A phenylalanine on a β-strand of the target, with a glutamate and an arginine nearby, marks this site on a bacterial DUF4304 domain-containing protein. The starting design, a 90-residue minibinder, pairs its first strand with that target strand and lays its first helix alongside.

Target sequence: MSYAVNTSVPVERSKAEIESLLMRYGAQEFFSGHRSGLAVVGFEMRNRRVQFVVPLPSRESEEFTHTGVRGLRRDTTSAFRAWERACRQRWRALALVIKAKLEAVERGITEFDSEFLAHFVLPNGSTIGQVMKPKMDRLCATGDLPPLLPGE

Starting binder: MEVFEFTFRGSFDDDDYRSYRIRLEIEDDDDNLRVAIYILDDDDDDDDEDEEELAEWFLEQLEWFGLTDLDATVERRDGKRVIFFTRRRR

Backbone model:
């Protein structure tokens, strides 16, 4: 159905805005896209692979399937448009986050490695943030840091 | 099976910037790894010898997902290129 392809244009526009930003700041390789329930942006800059994985709202969430005032069920088209707008806003917010981080690095407010550390991609495809998140309580309490990857 | 839809952009050289809109399918079941990249915006291309370069480029992109040591085969389905990847054998 050709109209279904055009209905996803707002998300693609937000992806294009991120890609344009990344090109301006000198990223040589990048990708953007989604899997079920997640927005993904990856780029390579300064010999680091950086990846952002952001949850997208569920199409089945009550905030889209019902009105906020009376809880009345929305029709299918209205629910989809509410969800689509929320996805567009999530992608726009991601673009703003990436832009702010890059500008801070450019202005010398922070360093690239420090600013993007949690988003660096490890050889197994996980980010440092993803690997470190379950370890943070132990690290903060004891200073003990187990191996980052299995079998290391 | 995990399914992704991506736009990948990268440089072949200083003057050749390529963009591909793709569907990425990853099936990793009991060490039986199968990966497929469907190039969604593939049109007629007057340079068919690019298939090896294309496959090698996407092999590099699969490193984003921790997928290495793969062999690639380029096929066409419905006039569009599809790249299949399997674990390299020795």
């Amino acid at each position: 159905m050709s109209y279904a392809v055009n209905t996803s244009v707002p998300v693609e526009r937000s992806k294009a805005e991120i890609e344009s930003l990344l090109m301006r700041y000198g990223a040589q390789e990048f990708f953007s896209g989604h899997r079920s329930g997640l927005a993904v942006v990856g780029f390579e800059m300064r010999n680091r692979r950086v990846q952002f994985v952001v949850p997208l709202p569920s199409r089945e969430s009550e905030e889209f399937t019902h009105t906020g005032v009376r809880g009345l069920r929305r029709d299918t088209t209205s629910a989809f448009r509410a969800w689509e707008r929320a996805c567009r806003q999530r992608w726009r917010a991601l673009a703003l986050v990436i832009k702010a981080k890059l500008e801070a690095v450019e202005r010398g407010i922070t360093e690239f490695d420090s600013e993007f550390l949690a988003h660096f991609v490890l050889p197994n495809g996980s980010t440092i943030g993803q690997v470190m998140k379950p370890k943070m309580d132990r690290l903060c309490a004891t200073g003990d840091l187990p191996p980052l990857l299995p079998g290391e | 099976m995990e399914v992704f839809e991506f736009t990948f952009r990268g440089s072949f050289d200083d003057d050749d910037y390529r963009s591909y809109r793709i569907r990425l399918e990853i099936e990793d079941d009991d060490d039986n790894l199968r990966v497929a990249i469907y190039i969604l915006d593939d049109d007629d291309d007057d340079d068919d010898e690019d298939e090896e370069e294309l496959a090698e480029w996407f092999l590099e992109q699969l490193e984003w997902f921790g997928l290495t040591d793969l062999d690639a085969t380029v096929e066409r389905r419905d006039g569009k290129r599809v790249i299949f990847f399997t674990r390299r054998r020795r």

All structures and binding outcomes here are computational estimates, and none has been measured. Each trial mutates the incumbent, the best binder so far, and is compared with it.

In the Phe4Gln, Phe6Trp variant, the binder's predicted hold on the target is weaker. The original rings rest on target Arg35 (position 4) and on Phe31, Gly33 and Val40 (position 6). No reliable pose emerges, so lost packing at 4 and crowding at 6 are only guesses.

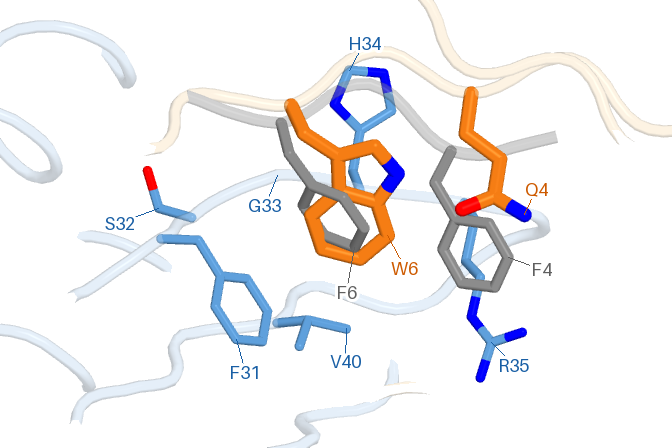
Phe6Trp and Phe4Gln by target Phe31, Gly33, Arg35 and Val40, with old side chains gray, new ones orange and target residues blue. Only one of the repeated predictions is pictured each time, with dashes for its possible hydrogen bonds; only those that persist from model to model count as bonds in the text.

Predicted binding with Phe8Ile, Glu63Thr and Trp64Leu worsens sharply. These remove two rings from target Phe31 and a salt bridge to Arg49. The placement is uncertain, but leucine probably cannot cover tryptophan's broad patch, which includes target Gly42, Phe43 and Val121.

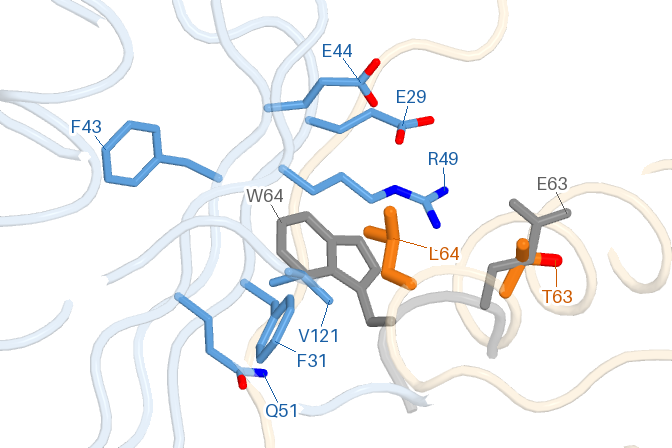
Trp64Leu and Glu63Thr, overlaid on the earlier pose, near target Phe31 and Arg49.

Arg9Phe with Trp64Met appears detrimental to modelled binding. Phenylalanine cannot keep the arginine's salt bridge to target Glu19, and methionine replaces a flat ring with a flexible chain. With no dependable pose, either could be responsible.

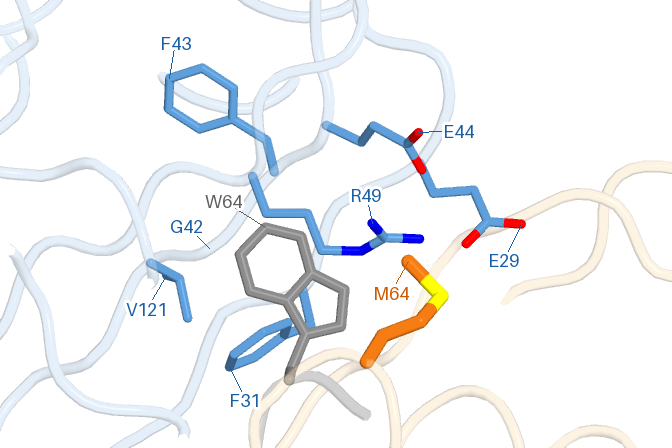
Trp64Met near target Phe31, Phe43 and Arg49.

Against the incumbent, Phe6Asn with Glu63Met is predicted to be worse. The modelled complex is unreliable, though a polar amide seems ill suited to the nonpolar patch at target Phe31 and Val40. Methionine also forfeits the charge pairing with target Arg49.

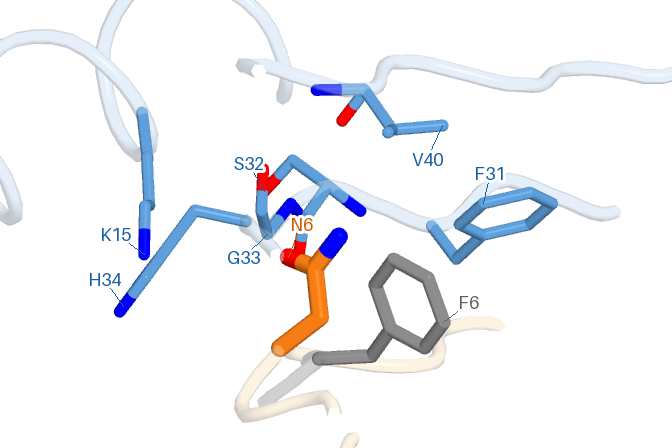
Phe6Asn, overlaid on the earlier pose, near target Phe31, Gly33 and Val40.

The Thr7Asp, Gln61Arg variant improves predicted binding and becomes the incumbent. On the binder's helix, a hydrogen bond to target Glu29 gives way to a salt bridge with packing, and binder Trp64 gains a hydrogen bond to the same glutamate. Asp7 keeps its backbone bond to target Ser32 but sits near the like charges of Glu12 and Glu19. Arginine looks the likelier contributor, though it is not tested alone.

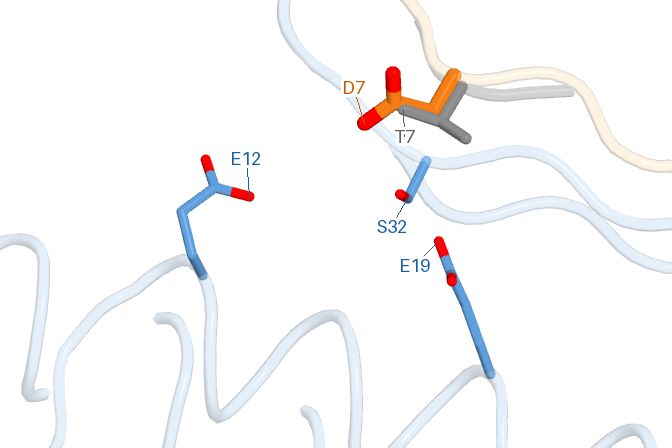
Thr7Asp beside target Glu12, Glu19 and Ser32.

With Phe4Thr, Phe8Met and Gly66Thr, the binder's expected hold is much weaker. Rings leave target Arg35 and Phe31, and a branched side chain replaces a loop glycine that skims target Pro123 to Gly125. The variant cannot be placed with confidence, leaving the cause open.

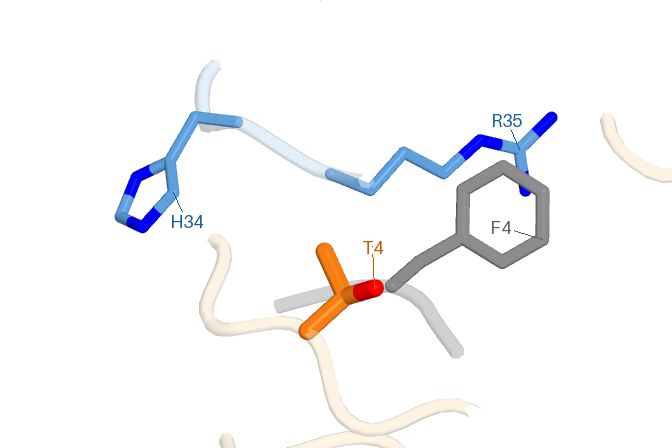
Phe4Thr beside target His34 and Arg35.

Computed binding with Glu5Gln, Phe6Tyr and Phe65Arg worsens greatly. Position 5 pairs with target His34 through its backbone, which glutamine could also do. The other mutations bring a hydroxyl and a charge to positions that pack against target Phe31, a plausible cost, although no trustworthy pose confirms it.

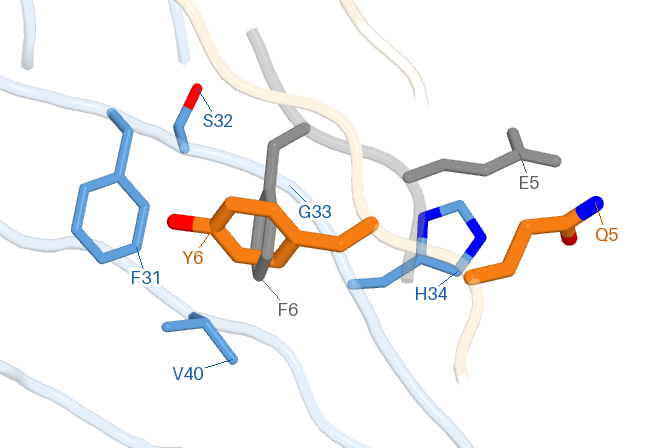
Phe6Tyr and Glu5Gln, overlaid on the earlier pose, near target Phe31, His34 and Val40.

Arg9Tyr with Ser11Pro appears inconsequential for predicted binding, so the incumbent stays. Tyrosine keeps the packing and backbone bond with target Phe30 but loses the Glu19 salt bridge. Proline, lacking an amide hydrogen, gives up the backbone bond to target Gln28. A new salt bridge from binder Asp7 to target Lys15 may compensate.

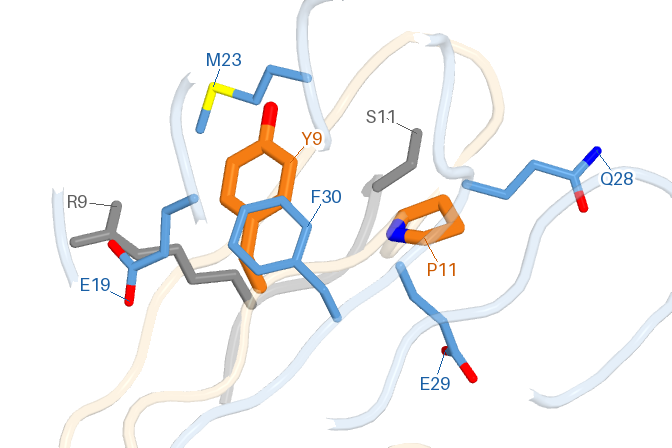
Arg9Tyr and Ser11Pro near target Glu19, Gln28 and Phe30.

Asp7Asn, Arg9Leu and Ser11Arg together come out worse than the incumbent in the prediction. All three retain their backbone bonds to the target strand. Asparagine relieves the repulsion from target Glu12 and Glu19, but leucine loses the packing and salt bridge with Glu19, which may matter more.

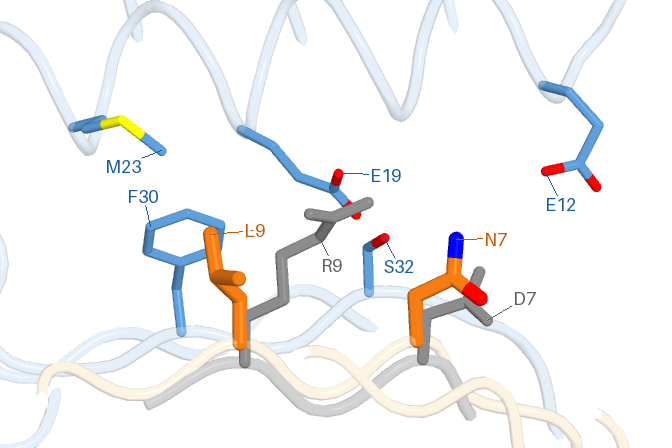
Arg9Leu and Asp7Asn near target Glu12, Glu19, Phe30 and Ser32.

The computed effect of Phe6Leu, Glu63Gly and Trp64Tyr is to improve binding, and all three are carried forward. Tyr64 keeps the hydrogen bond to target Glu29 and the packing on Phe31, Gly42, Phe43 and Arg49. It lets go of target Val50 and Val121 but adds hydrogen bonds to the backbone of Phe43 and Glu44. Leu6 still covers target Phe31 and Gly33, while binder Phe4 takes over Val40. Glycine drops the salt bridge to target Arg49, so that pairing is evidently dispensable here.

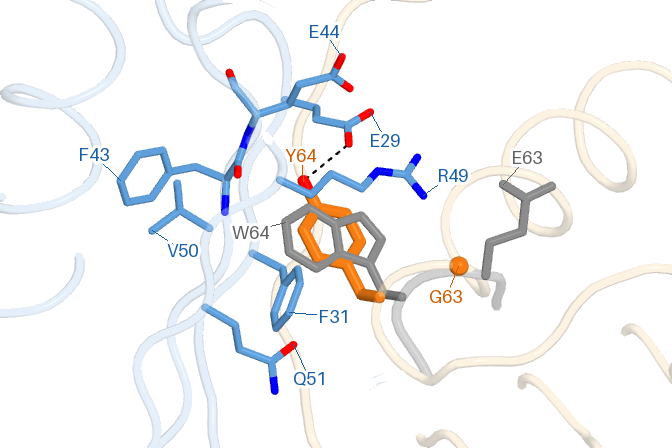
Trp64Tyr and Glu63Gly among target Glu29, Phe31, Phe43, Glu44 and Arg49.

In the Glu5Arg, Leu6Ala, Glu60Lys variant, the modelled hold is weaker. Both charge reversals preserve their contacts, with target His34 and Arg49 respectively. Alanine no longer reaches target Phe31, and binder Phe4 slips off Val40, which suggests that position 6 is now too small.

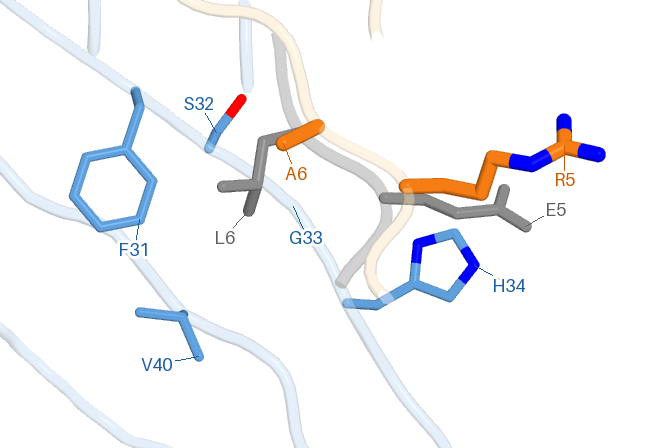
Glu5Arg and Leu6Ala near target Phe31, Gly33, His34 and Val40.

Predicted binding with Glu2Lys, Leu6Tyr, Asp7Leu and Phe8His falls steeply. The incumbent's Glu2 and Asp7 form salt bridges with target Arg35 and Lys15, and neither replacement can. Both rings introduced at positions facing target Phe31 are also more polar than their predecessors. No convincing pose is available to separate these effects.

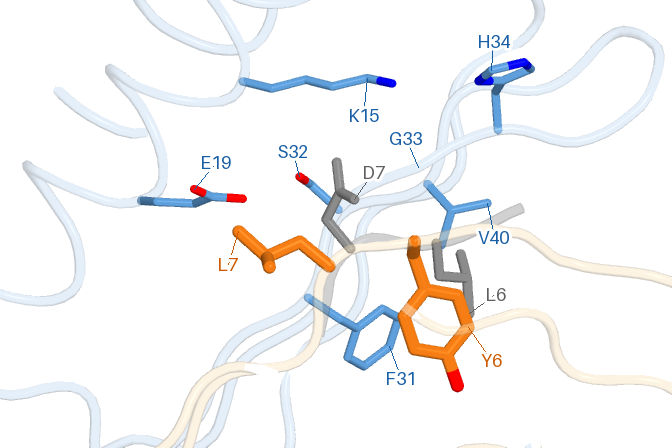
Asp7Leu and Leu6Tyr near target Lys15, Glu19 and Phe31.

Phe4Tyr, Arg9Tyr, Ser11Pro and Asp13Pro appear beneficial to computed binding and pass into the incumbent. Tyr4 packs on target Arg35 and Val40 as before. This time Tyr9 hydrogen-bonds to target Glu19 and packs against both it and Phe30. Pro11 merely brushes target Gln28, and Pro13 makes no lasting contact, though the prolines may stiffen their loop. Since the mutations at 9 and 11 were neutral earlier, the gain may come from their companions or the changed background.

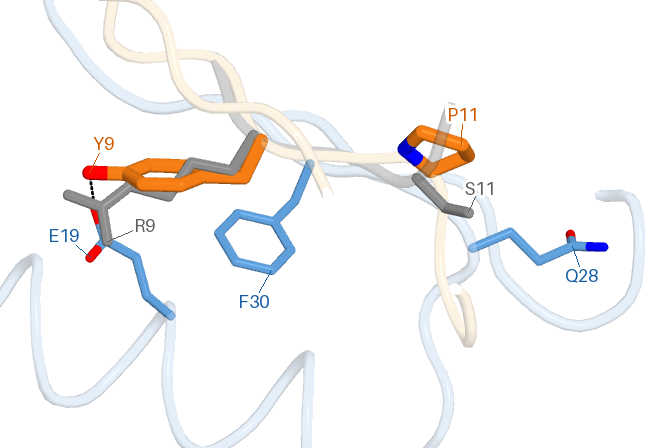
Arg9Tyr and Ser11Pro beside target Glu19, Gln28 and Phe30.

Relative to the incumbent, Phe8Tyr with Tyr17Phe is predicted to be worse. Tyr8 still lies on target Phe31, but binder Phe65 loses contact with that ring, perhaps displaced by the added hydroxyl. In the binder's loop, position 17 leaves target Met23 and only grazes Gln28.

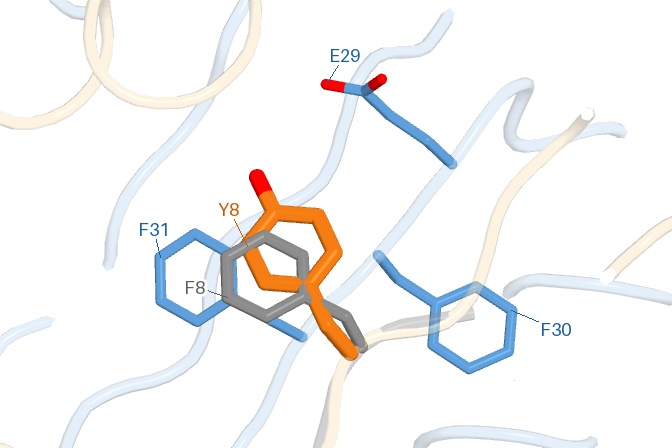
Phe8Tyr beside target Glu29, Phe30 and Phe31.

The Phe8Ala, Gly10Leu, Gly63Gln variant greatly reduces expected binding. Alanine hardly reaches target Phe31, Leu10 finds no steady partner, and binder Tyr64 comes off target Phe43. Gln63 gains a hydrogen bond to target Arg49, but this and other new hydrogen bonds apparently cannot repay the lost packing.

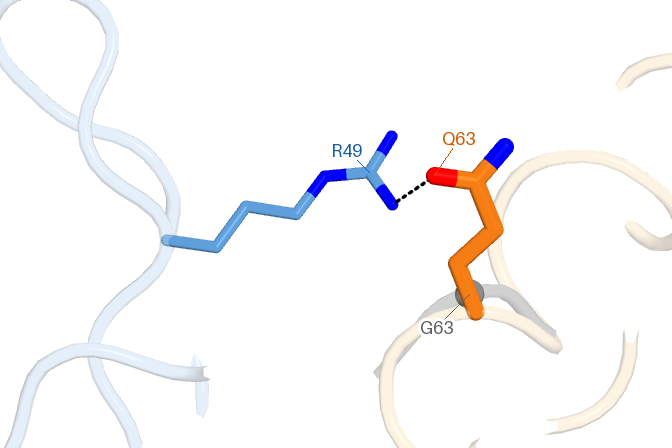
Gly63Gln beside target Arg49.

With Arg61Tyr and Phe65Tyr, the predicted hold is far weaker. The first removes the charge that pairs with target Glu29, and the second adds a hydroxyl to a ring resting on Phe31. The pose is too uncertain to show which matters more.

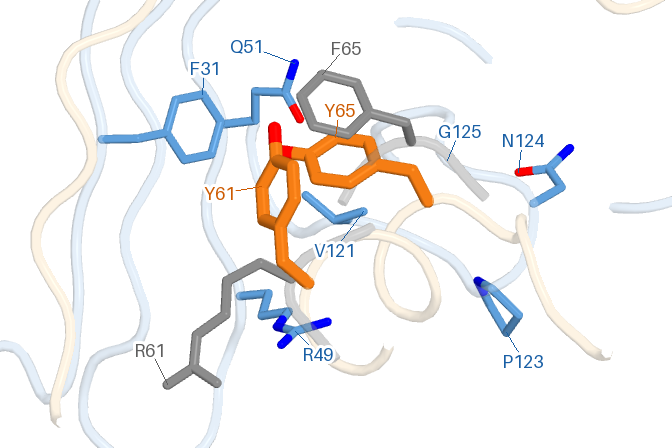
Phe65Tyr and Arg61Tyr, overlaid on the earlier pose, near target Phe31, Arg49 and Val121.

Modelled binding with Val3Ile and Arg61Gln worsens markedly. Position 3 stays at the fringe of the interface. Gln61 trades the salt bridge and packing with target Glu29 for a hydrogen bond, and binder Tyr64 stops packing there too. This points to the arginine's importance, although an effect of isoleucine cannot be excluded.

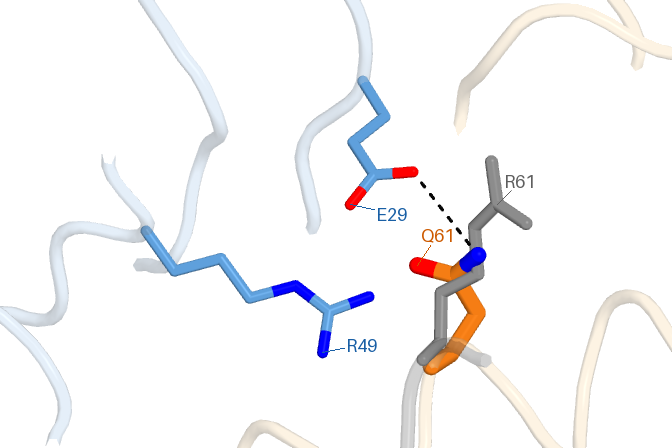
Arg61Gln near target Glu29 and Arg49.

Asp7Ala, Phe65Leu and Gly66Ala appear highly detrimental to predicted binding. Alanine at 7 sheds its repulsion from the target's glutamates but also the salt bridge to Lys15. Leu65 still touches target Phe31 and Ala66 packs on Gly125, yet binder Leu6, Tyr9 and Glu60 lose contacts with target Phe31, Glu19 and Arg49, respectively. These scattered losses suggest that the whole interface shifts.

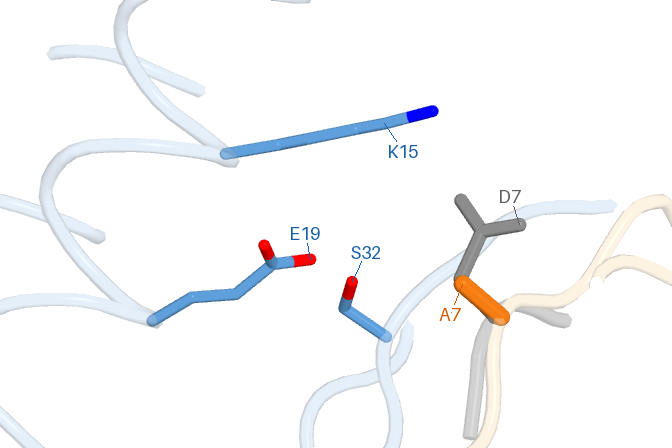
Asp7Ala near target Lys15, Glu19 and Ser32.

The best design is therefore the incumbent carrying Phe4Tyr, Phe6Leu, Thr7Asp, Arg9Tyr, Ser11Pro, Asp13Pro, Gln61Arg, Glu63Gly and Trp64Tyr. It is predicted to bind far better than the start, with a confidently modelled interface.

Final binder: MEVYELDFYGPFPDDDYRSYRIRLEIEDDDDNLRVAIYILDDDDDDDDEDEEELAEWFLERLGYFGLTDLDATVERRDGKRVIFFTRRRR

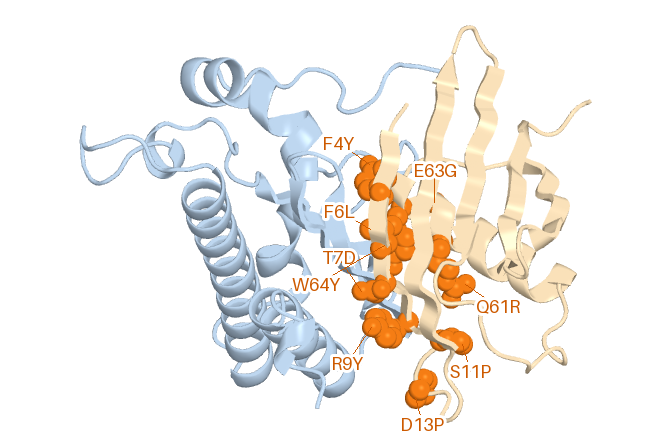
The final complex, with the target pale blue, the binder pale orange and side chains that differ from the start shown as orange spheres.

The predictions favor a binder that pairs its backbone with target Gln28, Phe30, Ser32 and His34 and surrounds target Phe31 with nonpolar surface: leucine at 6, phenylalanine at 8 and 65, and the ring of Tyr64, which also hydrogen-bonds to target Glu29 and the Glu44 backbone. They favor arginine at 61 against target Glu29, and acids at 2 and 7 opposite Arg35 and Lys15. Binder rings complete the edges, with Tyr4 on target Arg35 and Val40, Tyr9 on Glu19 and Phe30, and Phe12 and Tyr17 on Met23. Position 63 can do without a side chain.

Because mutations always came in groups, these preferences remain inferences. On that evidence, the predictions argue against replacing Phe8, Phe65 or Arg61, putting a polar, very small or oversized residue at 6, or giving up the ring at 64.